The target is a LytTR family transcriptional regulator.

Target sequence: MKPISANVAKHKTLPQDTKQQLEVFNGKKNLFVKHSEIAIIYLSENIVWIQTLDYQKLHTNQSLAKLTDVLSPKHFFRLNRQVITSRKIVKGYSRLDYQKLEVLINDDFSSGLNLIVSKYNSPSFKKWLTNSS

Starting minibinder: DEEDEEEYKRKKKEYFYIALKEWDRAQRNFRRQMRKKKSGKGRKAARKEYQRADNSIEREFKRKLRRLRRRIRARRRRRRRRRQ

The predicted pose of the binder on its target:
Amino acid sequence: MKPISANVAKHKTLPQDTKQQLEVFNGKKNLFVKHSEIAIIYLSENIVWIQTLDYQKLHTNQSLAKLTDVLSPKHFFRLNRQVITSRKIVKGYSRLDYQKLEVLINDDFSSGLNLIVSKYNSPSFKKWLTNSS
Amino acid sequence: DEEDEEEYKRKKKEYFYIALKEWDRAQRNFRRQMRKKKSGKGRKAARKEYQRADNSIEREFKRKLRRLRRRIRARRRRRRRRRQ
Repeated sequence: MKPISANVAKHKTLPQDTKQQLEVFNGKKNLFVKHSEIAIIYLSENIVWIQTLDYQKLHTNQSLAKLTDVLSPKHFFRLNRQVITSRKIVKGYSRLDYQKLEVLINDDFSSGLNLIVSKYNSPSFKKWLTNSS
Repeated sequence: DEEDEEEYKRKKKEYFYIALKEWDRAQRNFRRQMRKKKSGKGRKAARKEYQRADNSIEREFKRKLRRLRRRIRARRRRRRRRRQ
């Protein structure tokens, strides 16, 4: 009877828990992680790592480009070629020379990551950060 | 060459699985500490301990890869010298 199983309520009331899962791996194990559980995604040594808010360390075979396409831009921002951050861990930013920004994130997740936003993406990042939706 | 590339991929996968096991152990220990600790200071200490473990594991993984790359590079140089 109803062809739409897409409940608009899930997009407005829940953190996208049904359609919004990502297949990930912990070595040989296939797992699924809700988008809402993702703290940060980064590329290092040709591995796309995912850290969750509860501190799981996982990986995926999907590229950062593909992940940018599937993750909600309301909740995620690609800082550069190596890092996608969730909104949940961003604390702010520092201004750098040449109109770049260094993004400040929850210390639990920041070790050794390139958190720099280019001059060209800085206005988009600032707009994204202040988006109240 | 092809043999060097295959060795790199195989060893990288080996080092990766070692690191994953150590992360799993560190994550289990961290979750246990967070259940046990009730104060804000206790929880902050547990998070800091986990971050130190995470950093150490990633640093060691990268170190192993650097050594592997150096060994392959040295072997390639020896092969080039033999060919004159």

Every structure and every effect on binding here is a computed best guess, and none has been measured.

## Step 1: Asp54 to Tyr

With aspartate 54 swapped to tyrosine, the binder is predicted to bind worse than the starting design. Asp54, on the binder's second helix, forms a salt bridge with the target's Lys57. Tyrosine takes away the charge and adds bulk, either of which could be the trouble, but the variant cannot be placed reliably on the target. The starting design remains our template, the best design so far, on which each new swap is made.

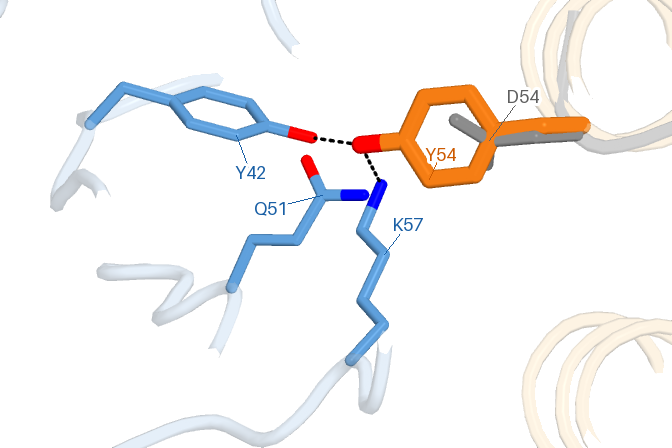
Aspartate 54 to tyrosine beside target Tyr42, Gln51 and Lys57, with the old side chain in gray, the new one in orange and the target's residues in blue. Throughout, dashed lines are the polar contacts of just the one model drawn; some don't hold up in repeat predictions, and the text doesn't count them.

## Step 2: Lys62 to Tyr

Against the target, the lysine 62 to tyrosine form is predicted to perform worse than the template. This second-helix lysine only brushes the target's Ser44 and Glu45, yet with tyrosine no dependable binding arrangement emerges. Perhaps a positive charge near Glu45 helps, though such light contacts explain little. We keep the lysine.

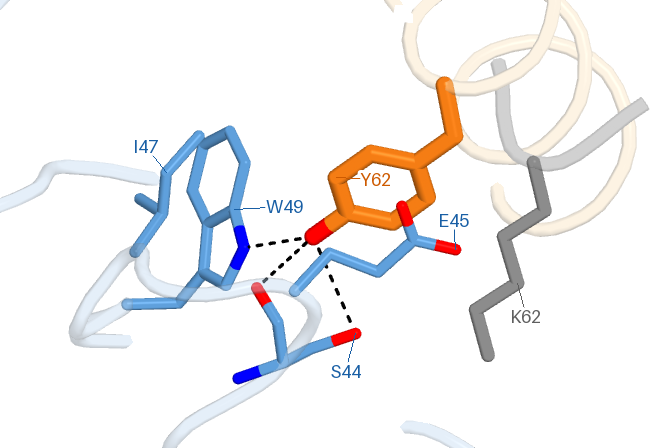
Lysine 62 to tyrosine, with target Ser44, Glu45, Ile47 and Trp49.

## Step 3: Lys12 to Leu

In the lysine 12 to leucine variant, the binder's modelled hold on the target is weaker. From the first helix, Lys12 lies against the target's Glu45 and Ile47 and donates a hydrogen bond to the backbone of Glu45. Leucine offers hydrocarbon but no side-chain donor, which may be why the binder's placement becomes uncertain. Lys12 stays.

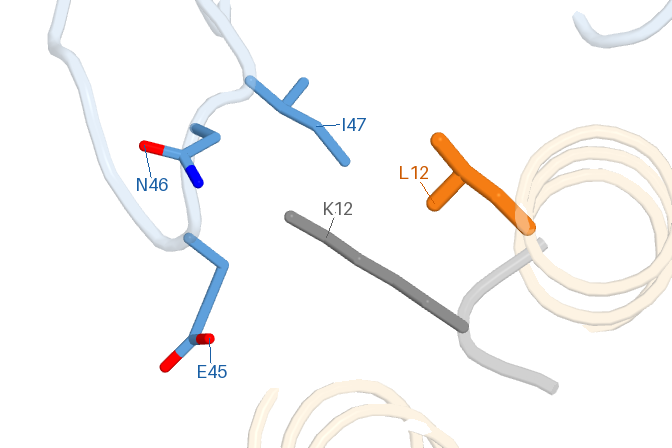
Lysine 12 to leucine, with target Glu45, Asn46 and Ile47.

## Step 4: Gln27 to Lys

For glutamine 27 to lysine, predicted affinity is compromised. The glutamine, on the first helix, rests against the target's Tyr55 and Gln56 and hydrogen-bonds to the backbone of Tyr55. We get no trustworthy structure with lysine, so we can only infer that a neutral amide suits this spot better than a longer, charged chain. The template is unchanged.

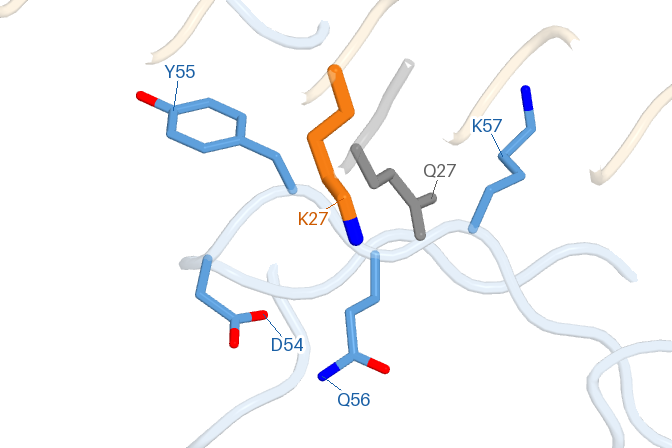
Glutamine 27 to lysine, with target Asp54, Tyr55, Gln56 and Lys57.

## Step 5: Arg69 to Glu

Within the binder, changing arginine 69 to glutamate decreases the computed affinity. Arg69 reaches from the second helix to form a salt bridge with the target's Glu45. Reversing the charge presumably turns attraction into repulsion, although where this variant sits is unclear. We keep the arginine.

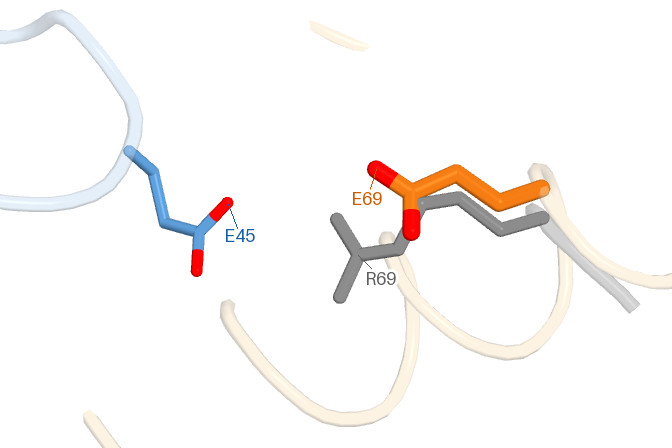
Arginine 69 to glutamate, with target Glu45.

## Step 6: Phe61 to Met

Next is the binder carrying phenylalanine 61 to methionine, which roughly matches the template in predicted binding. The phenylalanine ring, on the second helix, leans on the target's Glu45 and Ile47, while methionine meets the target's Trp49 instead. One nonpolar contact seems to stand in for another, and with no clear gain, Phe61 stays.

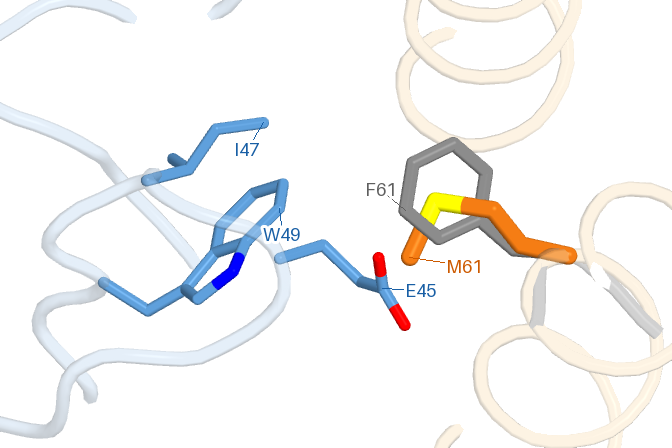
Phenylalanine 61 to methionine, with target Glu45, Ile47 and Trp49.

## Step 7: Phe16 to Leu

With phenylalanine 16 swapped to leucine, the binder is expected to bind far better. Both side chains reach from the first helix to the same target residues: Ile47, Trp49 and His59. Nearby, the binder's Leu20 gains a contact with the target's Gly27.

Those contacts hardly account for so large a change. One possibility is that the smaller leucine keeps this largely hydrophobic patch covered while letting the helix settle more comfortably. The Leu16 design becomes the template.

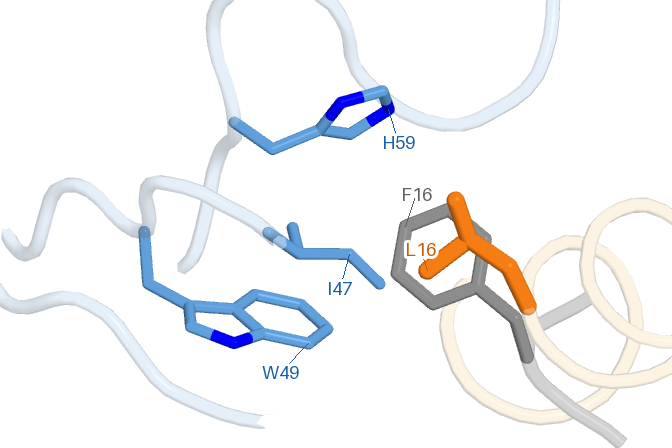
Phenylalanine 16 to leucine, with target Ile47, Trp49 and His59.

## Step 8: Leu20 to His

The leucine 20 to histidine form performs on a par with the new template in the predictions. Leu20, a turn along from Leu16, touches the target's Gly27 and His59. Histidine nestles against target Asn26, Gly27 and Leu58, and hydrogen-bonds to His59 and the backbone of Lys57. Polar groups must shed water to make such bonds, and that cost may cancel the benefit. Leucine stays.

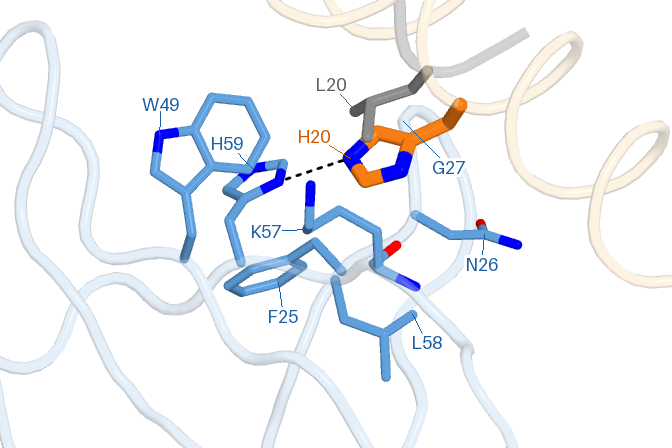
Leucine 20 to histidine, with target residues including Asn26, Gly27, Lys57, Leu58 and His59.

## Step 9: Arg47 to Ile

In the arginine 47 to isoleucine variant, the computed hold on the target is essentially unchanged. In the current template, this second-helix arginine forms a salt bridge with Asp108 in a target loop. Isoleucine simply rests against the same aspartate, which suggests that this particular charge pair adds little. The template retains Arg47.

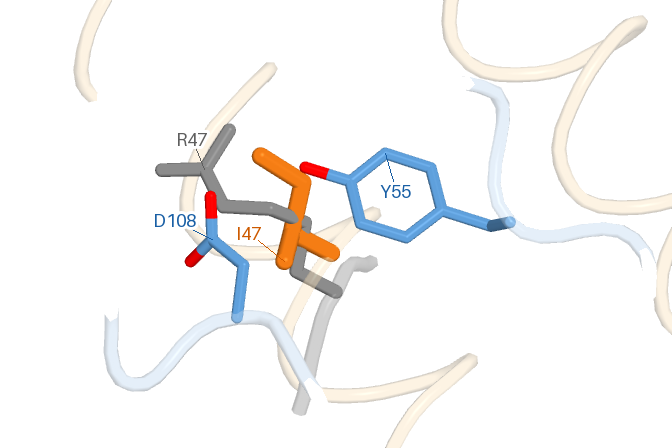
Arginine 47 to isoleucine, with target Tyr55 and Asp108.

## Step 10: Tyr8 to Leu

For tyrosine 8 to leucine, expected affinity is reduced. Tyr8, early in the first helix, only grazes the target's Glu45, and leucine makes no consistent contact.

The larger changes lie elsewhere. Binder Leu20 leaves target Gly27, binder Tyr50 loses its hydrogen bond to the target's Tyr55 backbone, and binder Glu58 loses its bond to target Tyr42. A new hydrogen bond from binder Arg31 to the backbone of target Asp54 apparently fails to compensate. Tyr8 may help set how the whole binder sits, and we keep it.

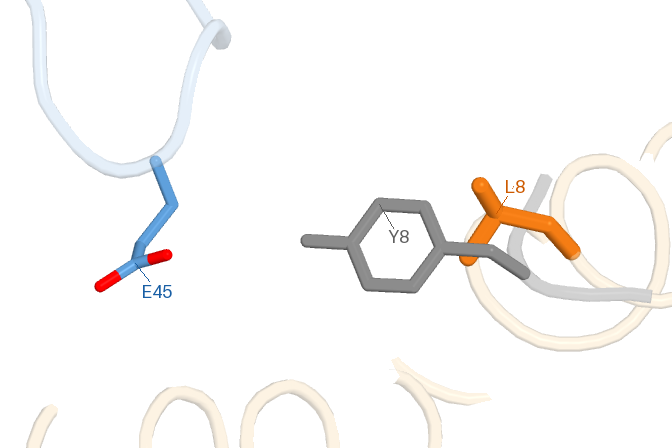
Tyrosine 8 to leucine, with target Glu45.

## Step 11: Arg69 to Lys

Changing the binder's arginine 69 to lysine lowers its predicted affinity. Both residues form a salt bridge with the target's Glu45, so the contacts leave the difference unexplained. Arginine's longer reach and broad guanidinium group may give it better geometry. Taken with the glutamate swap, this suggests that positive charge alone is not enough, and Arg69 stays.

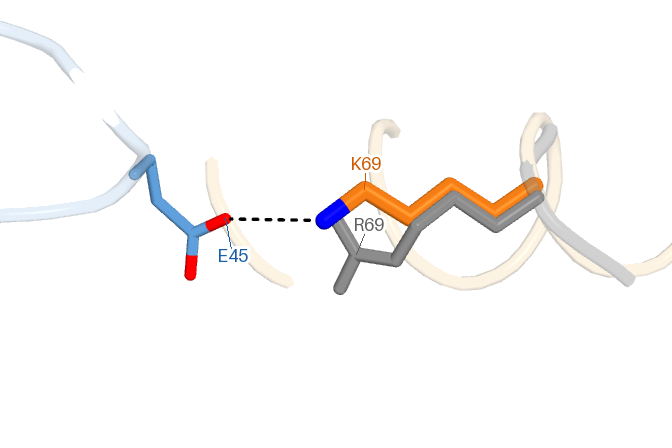
Arginine 69 to lysine, with target Glu45.

## Step 12: Gln51 to Ala

Now take the binder carrying glutamine 51 to alanine, which outperforms the template in modelled binding. The glutamine, on the second helix, hydrogen-bonds to the backbone of the target's Asp107. Alanine gives that up and just skims target Asp108, while binder Leu20 loses its contact with target Gly27.

Lost contacts do not explain a gain. Perhaps pinning a flexible glutamine against this loop costs more than its bond returns. Ala51 joins Leu16 in the template.

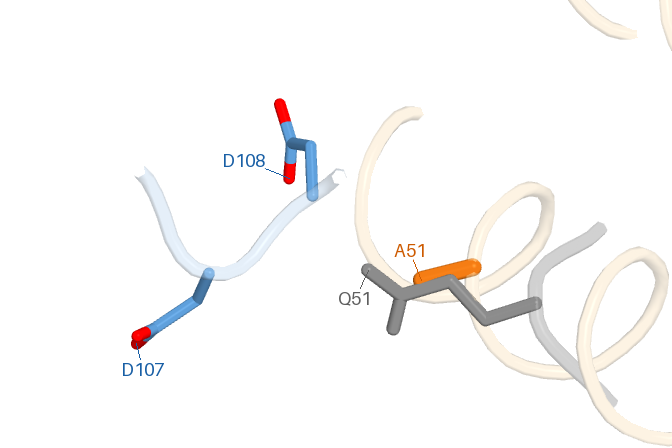
Glutamine 51 to alanine, with target Asp107 and Asp108.

## Step 13: Glu58 to Ile

With glutamate 58 swapped to isoleucine, the binder is predicted to bind far worse. Glu58, on the second helix, lies against the target's Tyr42, hydrogen-bonds to it, and forms a salt bridge with target Lys57. Isoleucine loses all of this and scarcely reaches target Trp49. It branches close to the backbone and seems to lack the reach to replace what it removes. We discard the swap.

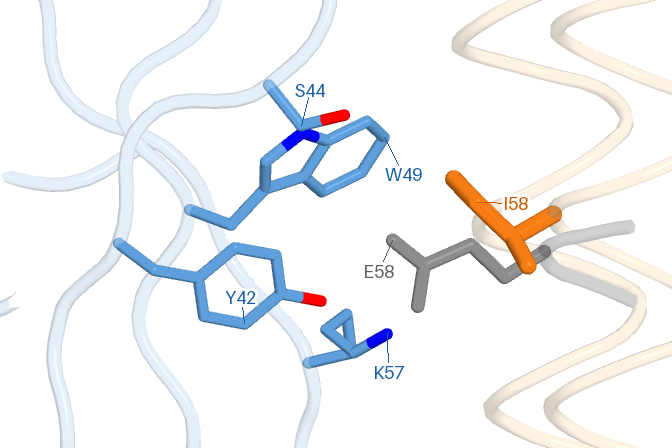
Glutamate 58 to isoleucine, with target Tyr42, Ser44, Trp49 and Lys57.

## Step 14: Leu20 to Gln

Against the target, the leucine 20 to glutamine form is computed to do about as well as the template. Leucine now touches the target's Asn26 and His59. Glutamine keeps Asn26 and trades His59 for a hydrogen bond to the backbone of target Lys57, while binder Asp54 gains a hydrogen bond to target Gln51. As with histidine, added polar bonds bring no clear advantage, so Leu20 remains.

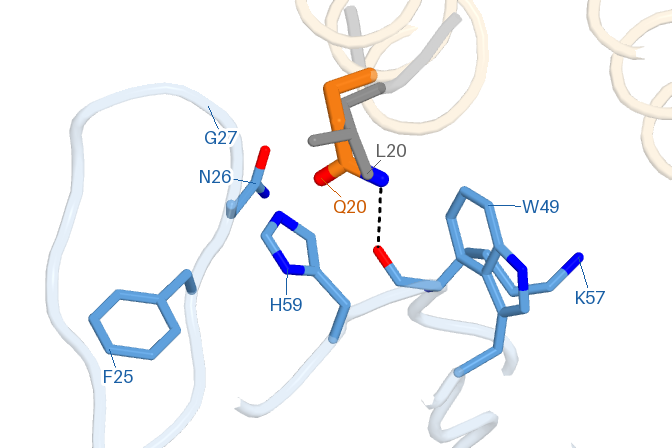
Leucine 20 to glutamine, with target residues including Asn26, Lys57 and His59.

## Step 15: Tyr50 to Trp

In the tyrosine 50 to tryptophan variant, the binder's predicted grip is about the same. Tyr50, on the second helix, sits against the target's Tyr55 and hydrogen-bonds to its backbone. Tryptophan does both and also touches target Gln51. Either aromatic side chain, each with a hydrogen-bond donor, appears to serve, and we stay with tyrosine.

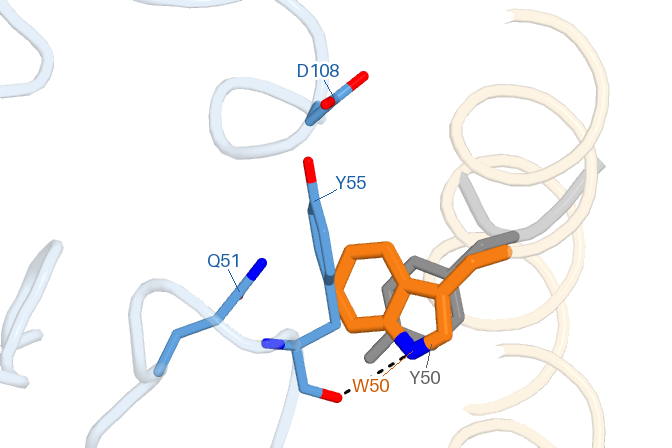
Tyrosine 50 to tryptophan, with target Gln51, Tyr55 and Asp108.

## Step 16: Leu16 to Asn

For leucine 16 to asparagine, modelled affinity is severely compromised. Leucine covers the target's Ile47, Trp49 and His59, whereas the asparagine variant finds no convincing position on the target. Asparagine is broadly similar in shape but polar, so the earlier gain over phenylalanine probably depends on staying hydrophobic as well as getting smaller. Leu16 stays.

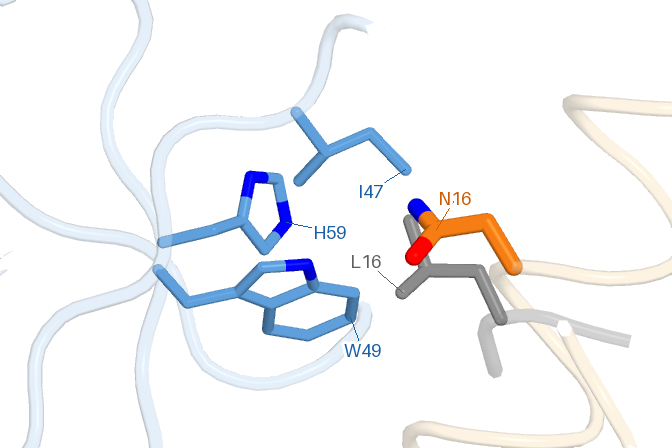
Leucine 16 to asparagine, with target Ile47, Trp49 and His59.

## Step 17: Glu58 to Met

Within the binder, changing glutamate 58 to methionine increases the expected affinity. Methionine gives up the hydrogen bond to target Tyr42 and the salt bridge with target Lys57, but lies against both Tyr42 and the target's Trp49. Elsewhere, binder Gln27 no longer rests on target Tyr55.

Isoleucine sacrifices the same polar bonds and fares far worse, so being nonpolar cannot be the whole story. The likely difference is shape: methionine's long, flexible chain can reach both aromatic rings. Met58 enters the template.

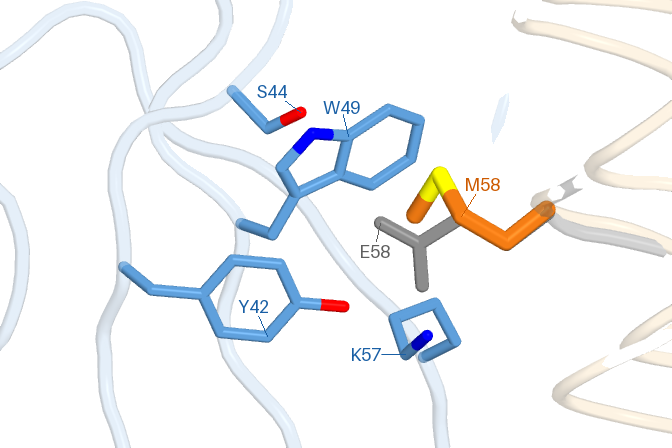
Glutamate 58 to methionine, with target Tyr42, Ser44, Trp49 and Lys57.

## Step 18: Phe61 to Tyr

Consider the binder carrying phenylalanine 61 to tyrosine, which falls far short of the template in predicted binding. Phe61 by now contacts the target's Glu45, Ile47 and Trp49, and tyrosine keeps only Glu45. Binder Lys12 also loses target Ile47, and binder Tyr17 loses target Lys28, although binder Arg47 gains a salt bridge with target Asp108.

Since methionine is tolerated here in the starting design, the likely problem is the polar hydroxyl, which may push the ring off the hydrophobic patch. We keep Phe61.

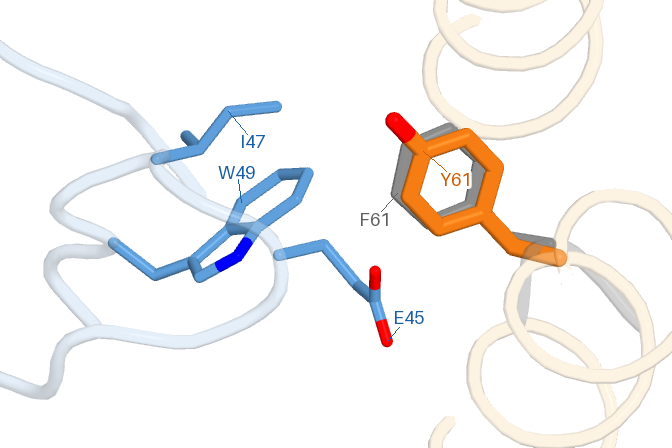
Phenylalanine 61 to tyrosine, with target Glu45, Ile47 and Trp49.

## What this target wants

The best design carries phenylalanine 16 to leucine, glutamine 51 to alanine and glutamate 58 to methionine. It is predicted to bind far better than the start, and its interface is modelled with confidence.

Final sequence: DEEDEEEYKRKKKEYLYIALKEWDRAQRNFRRQMRKKKSGKGRKAARKEYARADNSIMREFKRKLRRLRRRIRARRRRRRRRRQ

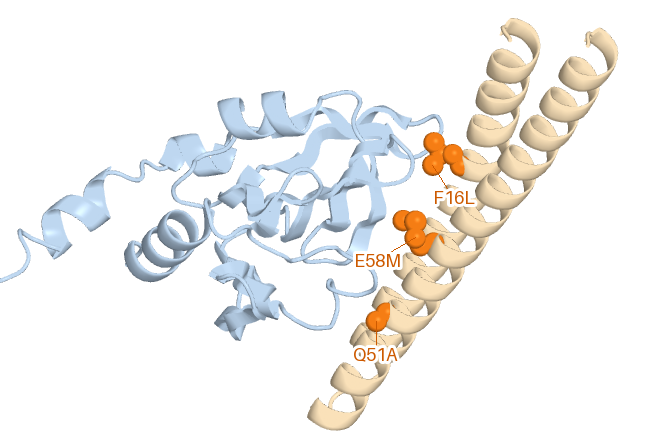
The whole final complex, with the target in pale blue, the binder in pale orange and the side chains that differ from the start as orange spheres.

The predictions favor well-fitted nonpolar side chains over the target's strand residues Tyr42, Ile47, Trp49 and His59. On the binder, that means leucine at 16, methionine at 58 and phenylalanine at 61. The largest computed losses all come here, from polar groups at 16 or 61 and from the shorter, branched isoleucine at 58.

Around that core, they favor keeping the binder's Asp54 opposite target Lys57, its Lys12, Lys62 and Arg69 around target Glu45, and its Gln27 against the target's backbone. Binder position 50 accepts tyrosine or tryptophan, and a small alanine is preferred to glutamine at 51. The binder's Trp23 and Phe30 also line the interface, but no swap tests them.

Binder positions 20 and 47 look tolerant, and extra hydrogen bonds at 20 buy no clear predicted gain. Finally, the predictions argue against treating lysine as a substitute for Arg69, or assuming that binder residues with only light contacts, such as Tyr8 and Lys62, are free to change.